Mutations in a minibinder against a pentapeptide repeat protein

A leucine ends the target chain, offering both a hydrophobic side chain and terminal backbone oxygens at the edge of a site made of loops. The target is a bacterial pentapeptide repeat-containing protein, possibly a single domain of it, and the binder is a helical minibinder of 71 residues. All structures and binding effects described here are computed, and none is measured in a laboratory.

Target sequence: MYGADLCGADLRGADLRDADLCGANLRGANLYGANLCGADLRDADLRDADLCGANLRGANLYGANLRGADLRGANLYGADLCGADLRGADLRDADLCGANLRGANLYGANL

Starting binder sequence: PSENEMIYNAANQAAVDLFMEAETLEEFEEKFAPLRKAAAEVEDEATRKRIAKVFDKVERLFREQDERDNQ

Co-folded model of the target and the binder:
């Protein structure tokens, strides 16, 4: 559902595999350890979201806004991050193998 | 921040900048080589290893992107 409003939502450990979150507002959401494998997050607003330890394997994050997101230890294997805004994101210990980062803005990101 | 934290942060930012700015694999490799050489001279072993992890990650990402662009 395009544009779902989940701002600040508590989604810790949620099973969101293959979820349709295109354009969703997830600003400041707590997605610690959530399973987002294969989820559609195109153009989602994930600014300042807690995605620490989240499973984003194969997720579609095309054009997503991840400014300031906490992605420590996240599994981003094969994720599509093309055009994503990752300024200031914390990607320490994240698995980015196979991720597509074409056009992504990584200024200030911590790898 | 400690001197070693400052060194790590600078190396991380230099690698990120090169990833975003380089237009070809040849440009990336040419500019990345001196960054690797400078990083190998860092005295603190823990810091040297942290930087190497970042550099390995950035290089892998660039090569994967280049391969994808040529498909």
């Amino acid at each position: 559902m395009y544009g779902a409003d989940l701002c600040g939502a508590d989604l810790r450990g949620a099973d969101l595999r293959d979820a349709d979150l295109c354009g969703a507002n997830l600003r400041g959401a707590n997605l610690y350890g959530a399973n987002l494998c294969g989820a559609d997050l195109r153009d989602a607003d994930l600014r300042d979201a807690d995605l620490c330890g989240a499973n984003l394997r194969g997720a579609n994050l095309y054009g997503a806004n991840l400014r300031g997101a906490d992605l420590r230890g996240a599994n981003l294997y094969g994720a599509d991050l093309c055009g994503a805004d990752l300024r200031g994101a914390d990607l320490r210990d994240a698995d980015l193998c196979g991720a597509n980062l074409r056009g992504a803005n990584l200024y200030g990101a911590n790898l | 921040p400690s001197e070693n934290e400052m060194i790590y942060n600078a190396a991380n930012q230099a690698a990120v900048d090169l990833f975003m700015e380089a237009e070809t694999l040849e440009e990336f490799e040419e500019k990345f080589a001196p960054l690797r050489k400078a990083a190998a001279e860092v005295e603190d072993e823990a810091t040297r290893k942290r930087i190497a992890k970042v550099f390995d990650k950035v290089e892998r990402l660039f090569r994967e992107q280049d391969e994808r662009d040529n498909q």

Initially, the binder's first helix lays Val16, Phe19 and Met20 against the target's Leu106 and its neighbours. The third helix places Val54 and Lys57 on the terminal Leu111 and reaches target Arg102 through Gln65 and Asp69. Each design is made from, and compared with, the best so far, called the incumbent. All mutations are in the binder.

With M20F, L61F and R68E, predicted affinity falls steeply, and no reliable complex emerges. In the starting binder, Met20 rests on target Asn105, Leu106 and Tyr107, Leu61 on Leu96 and Leu101, and Arg68 on Asn100. The new rings may crowd the interface, but the charge reversal could also be responsible.

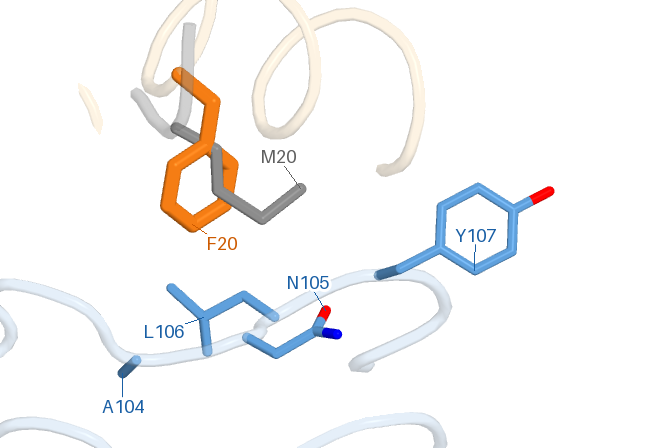
M20F near target Ala104, Asn105, Leu106 and Tyr107, with the old side chain gray, the new one orange and target residues blue. These views use one predicted model apiece and draw its polar contacts as dashes; only those that persist from model to model count as bonds in the text.

F32L with L61S is predicted to strengthen binding, and this design becomes the incumbent. Position 32, on the second helix, has no lasting target contact either way, and Ser61 only grazes the leucines that Leu61 packed against. Elsewhere, binder Val16 gains packing and Glu21 a hydrogen bond with target Tyr107, while Lys57 gains a bond to the Ala94 backbone. A smaller residue at 61 may let the helices settle differently, although F32L could contribute.

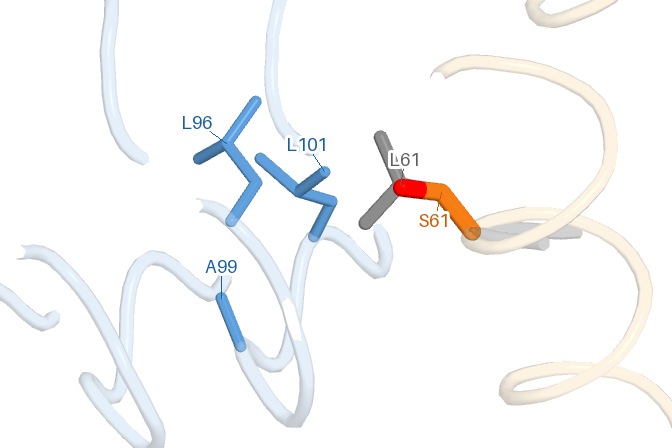
L61S beside target Leu96, Ala99 and Leu101.

D17I with D69I gives a poorer predicted binder. Position 17 only brushes target Tyr107 before and after. Binder Asp69 forms a salt bridge with target Arg102, which uncharged isoleucine cannot keep. That loss is the likelier cause, and new packing of Met20 on target Ala104 does not offset it.

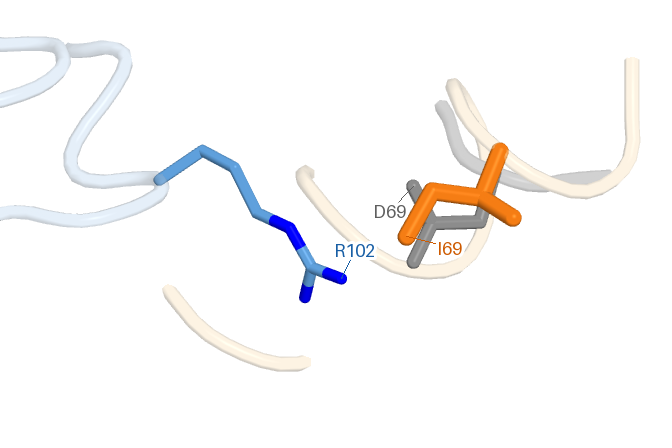
D69I beside target Arg102.

Y8F, R50A and K57L together are predicted to be very harmful, leaving the binder without a dependable placement. In the incumbent, Tyr8 has only glancing contacts and Arg50 lies near the like-charged target Arg92. Binder Lys57 hydrogen-bonds to the backbones of Leu91, Ala94 and Leu111 while packing on Leu96 and Leu111. Leucine has no side-chain donor, which makes K57L a plausible but unproven cause.

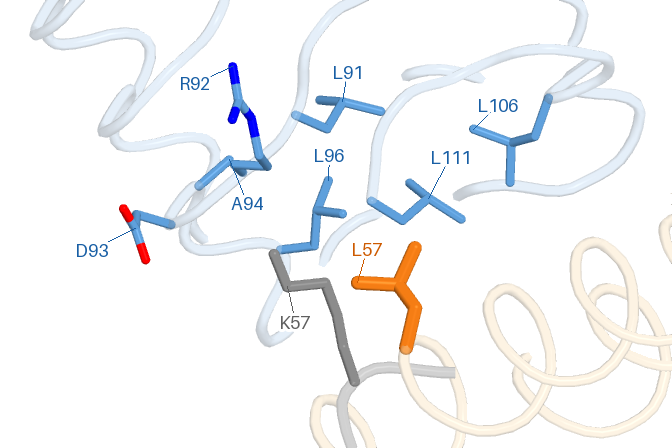
K57L among target Leu91, Arg92, Asp93, Ala94, Leu96, Leu106 and Leu111.

Predicted affinity falls with D17L and E21Q. Binder Leu17 packs against target Tyr107, which Asp17 hardly reached, but Gln21 loses the hydrogen bond that Glu21 made to the same tyrosine. A carboxylate generally accepts a phenolic hydrogen bond better than an amide does, so the added packing may be a poor exchange.

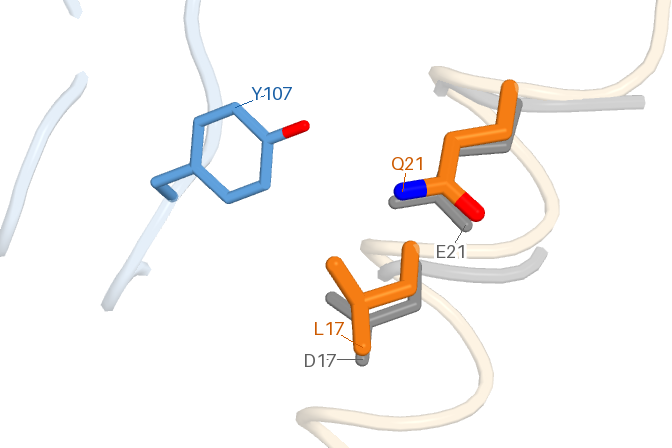
E21Q and D17L around target Tyr107.

The combination of Y8A, D17I and P34E is predicted to be helpful and replaces the incumbent. Ala8 gives up the tyrosine's faint contacts with target Arg92 and Leu111, Ile17 only skims Tyr107, and position 34 stays out of the interface. Binder Arg50 now packs on Arg92, perhaps using room vacated by the ring, and removing a proline may steady the second helix. No single mutation can be credited, but the tolerance of Ile17 points further to D69I as the earlier liability.

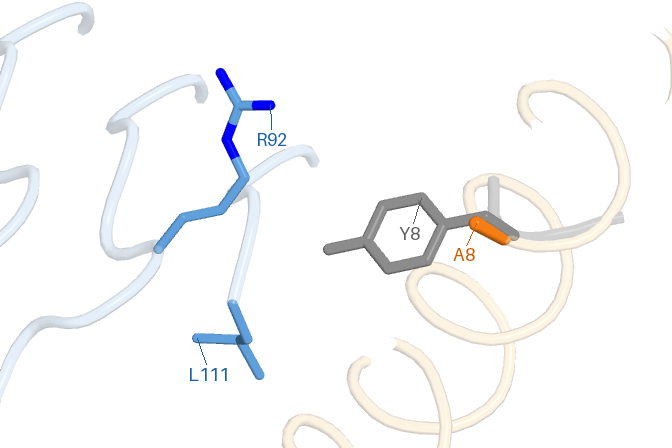
Y8A near target Arg92 and Leu111.

V16L with K57L is predicted to weaken binding greatly. Leu16 keeps target Leu106 and Leu111 but loses Tyr107. Leu57 retains only packing on Leu96, with none of the lysine's backbone hydrogen bonds. Binder Asn12 also releases the Ala109 and Leu111 backbones, while Gln13 picks up bonds to Gly108 and Ala109. The first helix appears to shift, and its new bonds do not compensate.

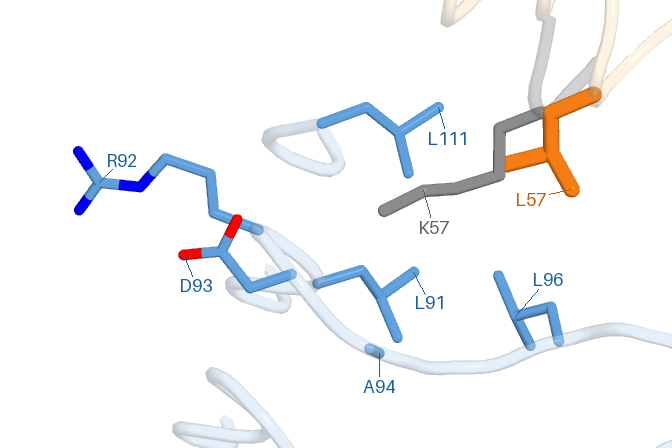
K57L among target Leu91, Arg92, Asp93, Ala94, Leu96 and Leu111.

K57M with R60N also yields a much poorer predicted binder. Methionine preserves the lysine's packing on target Leu96 and Leu111 but cannot donate to the backbone, and Asn60 loses the contact of Arg60 with Cys97. Binder Asn12 loses its bond to Ala109 and Arg50 leaves Arg92, although Ile17 gains packing on Tyr107 and Gln65 a bond to Arg102. Hydrophobic contact alone seems insufficient at position 57.

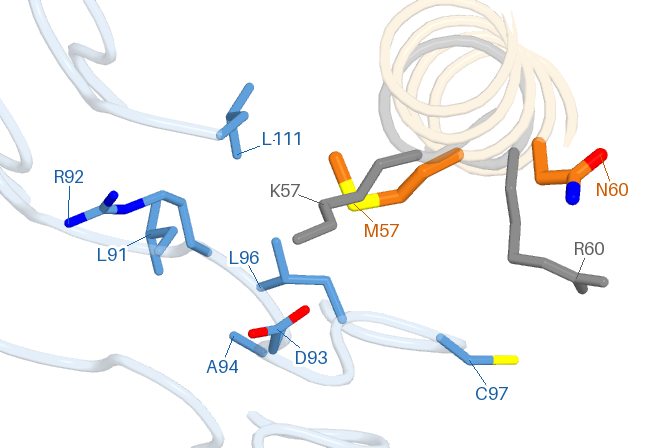
K57M and R60N near target Leu91, Arg92, Asp93, Ala94, Leu96, Cys97 and Leu111.

V16E, M20Y and V54F cause a large fall in predicted affinity, and no binding mode is predicted with confidence. The incumbent's Val16, Met20 and Val54 together cover target Leu106, Tyr107 and Leu111. Glutamate would put a charge on this largely hydrophobic surface, and either ring could be too bulky, but the effects cannot be separated.

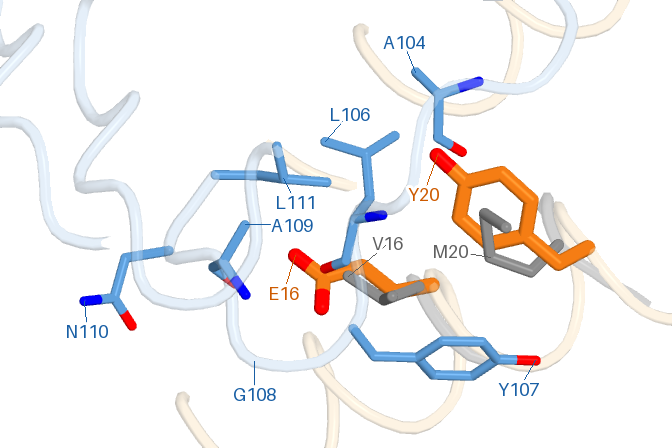
M20Y and V16E, laid onto the incumbent's pose, beside target Ala104 and Leu106 through Leu111.

K57R with E64L is predicted to be harmful. Arginine keeps the hydrogen bonds to target Leu91, Ala94 and Leu111 but loses the packing on Leu96 and Leu111. Leu64 rests on Gly98 where Glu64 bonded to its backbone, and binder Arg60 and Arg68 disengage from Cys97 and Asn100. The cost may come from this general loosening of the third helix.

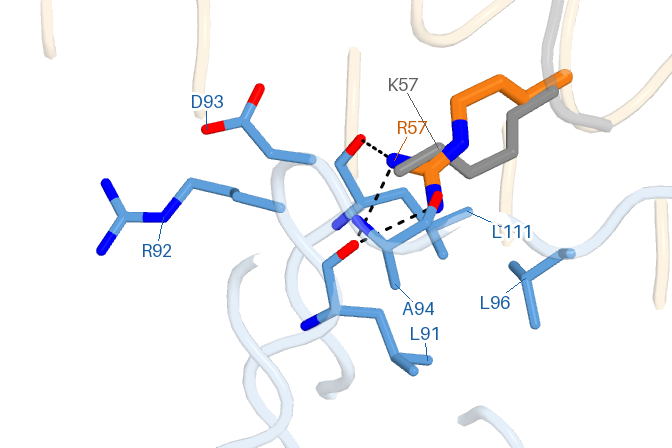
K57R among target Leu91, Arg92, Asp93, Ala94, Leu96 and Leu111.

Predicted affinity rises with Q13E and K37E, and the design becomes the incumbent. Neither position contacts the target steadily before or after, so their contacts do not explain the gain. The added negative charge might complement the site's arginines at a distance or stabilize the binder itself.

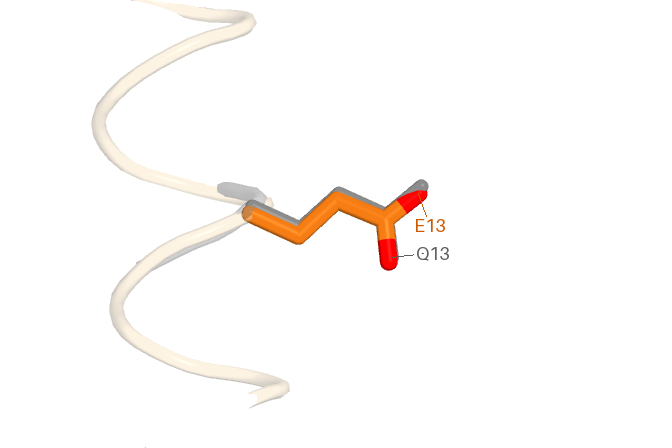
Q13E, with no target residue close enough to be drawn.

R50W with E64S is predicted to weaken binding sharply. In this incumbent, Arg50 packs on target Arg92 despite their like charges and hydrogen-bonds to the Leu111 backbone. Tryptophan keeps neither interaction. The short Ser64 loses the bond to Gly98, and binder Arg60 again leaves Cys97, suggesting that both altered positions contribute.

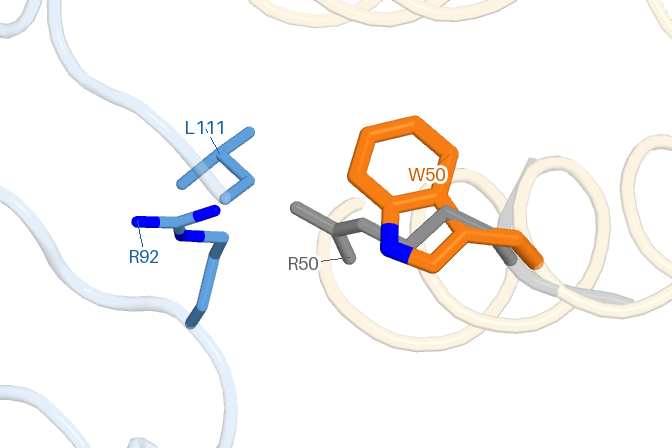
R50W near target Arg92 and Leu111.

Pairing E21Q with R50W lowers predicted affinity greatly. Here Gln21 keeps the hydrogen bond to target Tyr107, so the amide can serve in some settings, and binder Met20 gains packing on Ala104 and Asn105. Trp50 again makes no lasting contact. Loss of the arginine is the likelier cause, although E21Q has also appeared in another design with weaker predicted binding.

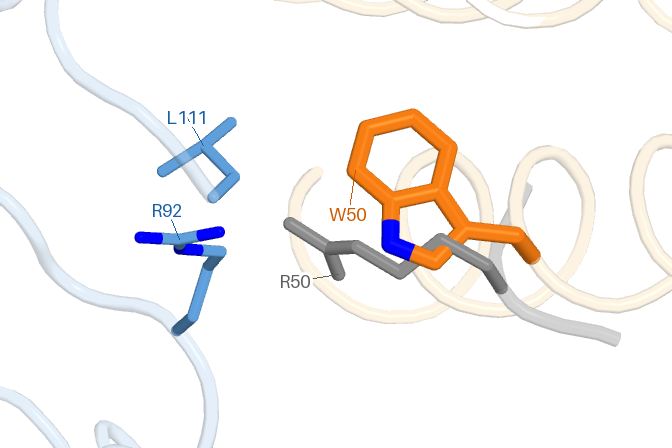
R50W beside target Arg92 and Leu111.

N12I with E21M is a far poorer predicted binder, with no trustworthy docked structure. The incumbent's Asn12 hydrogen-bonds to the backbones of target Ala109 and Leu111 and packs on Asn110, while Glu21 bonds to Tyr107. Both replacements are nonpolar, so they probably remove anchors near opposite ends of the first helix's contact surface.

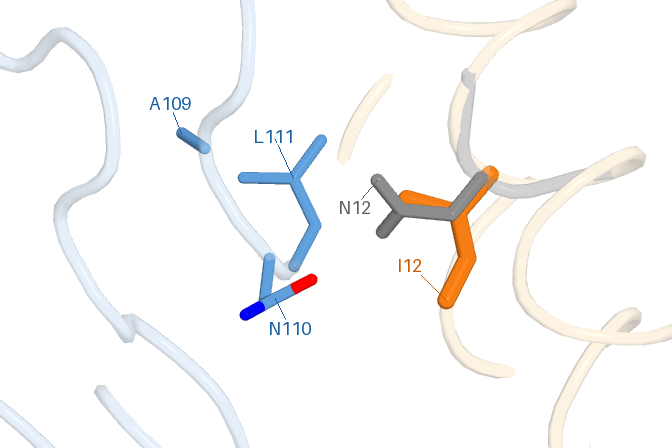
N12I, laid onto the incumbent's pose, beside target Ala109, Asn110 and Leu111.

Predicted affinity drops markedly with M20L and K57R. Leu20 still packs on target Leu106 and Tyr107, and Arg57 again keeps the backbone bonds while losing contact with the Leu96 and Leu111 side chains. This suggests that lysine's packing matters alongside its charge. The contacts do not fully explain so large a fall, and the branched Leu20 may also fit less well.

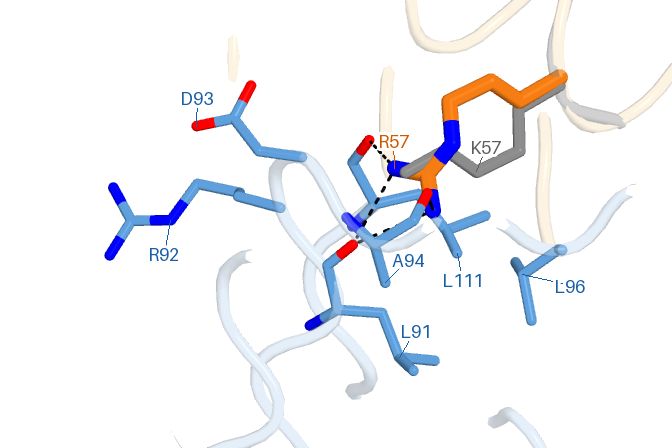
K57R near target Leu91, Arg92, Asp93, Ala94, Leu96 and Leu111.

S61L with Q65N is predicted to be very harmful. Leu61 regains its packing on target Leu96 and Leu101, but binder Lys57 loses Leu96 and Phe19 loses Leu101, while Met20 gains Asn105. The shorter Asn65 gives up the glutamine's backbone bond and packing at Arg102. Leucine may displace its neighbours, consistent with the earlier predicted gain on its removal, but Q65N could account for much of the loss.

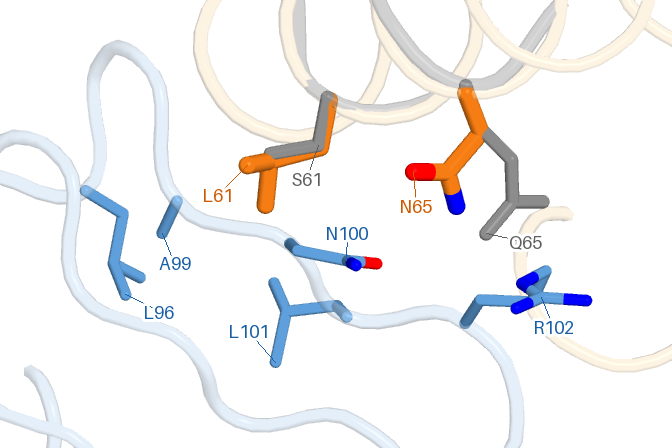
S61L and Q65N beside target Leu96, Ala99, Asn100, Leu101 and Arg102.

The best design overall is the incumbent established by Q13E and K37E, which also carries Y8A, D17I, F32L, P34E and L61S. It is a far better predicted binder than the start, and its interface is modelled with confidence.

Final binder sequence: PSENEMIANAANEAAVILFMEAETLEEFEEKLAELREAAAEVEDEATRKRIAKVFDKVERSFREQDERDNQ

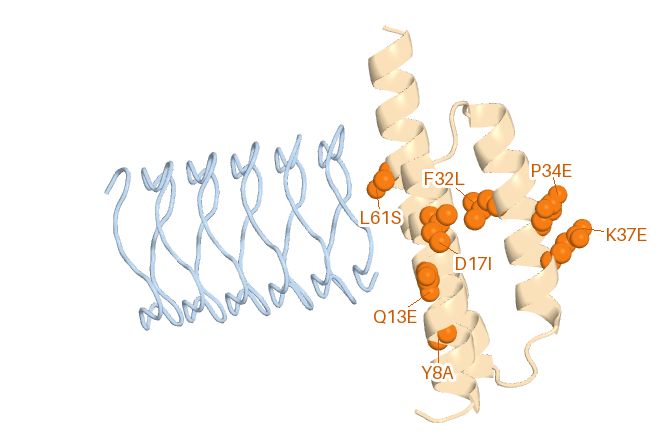
The whole final complex, with the target pale blue, the binder pale orange and side chains that differ from the start as orange spheres.

Against this target, the predictions favor hydrogen-bond donors around the chain end. Binder position 57 suits lysine, which both bonds to the Leu91, Ala94 and Leu111 backbones and packs on leucines; every design with leucine, methionine or arginine there is a poorer predicted binder. Asn12 and Arg50 also bond to Leu111, and Arg50 appears worth keeping despite the nearby target Arg92. Moderate hydrophobic side chains, namely Val16, Phe19, Met20 and Val54, cover target Leu101, Leu106, Tyr107 and Leu111. Around them, the predictions favor Glu21 for Tyr107, the long polar Glu64 and Gln65 for the Gly98 and Arg102 backbones, and an acid at 69 for the Arg102 side chain, with Arg60 and Arg68 resting on Cys97 and Asn100.

Small residues at binder positions 8 and 61 and extra acids outside the interface accompany the predicted gains. The predictions argue against new aromatic bulk at 20, 50, 54 or 61, charge at 16, and trading polar anchors for hydrophobic contact. Because every design combines mutations, each of these individual preferences remains an inference.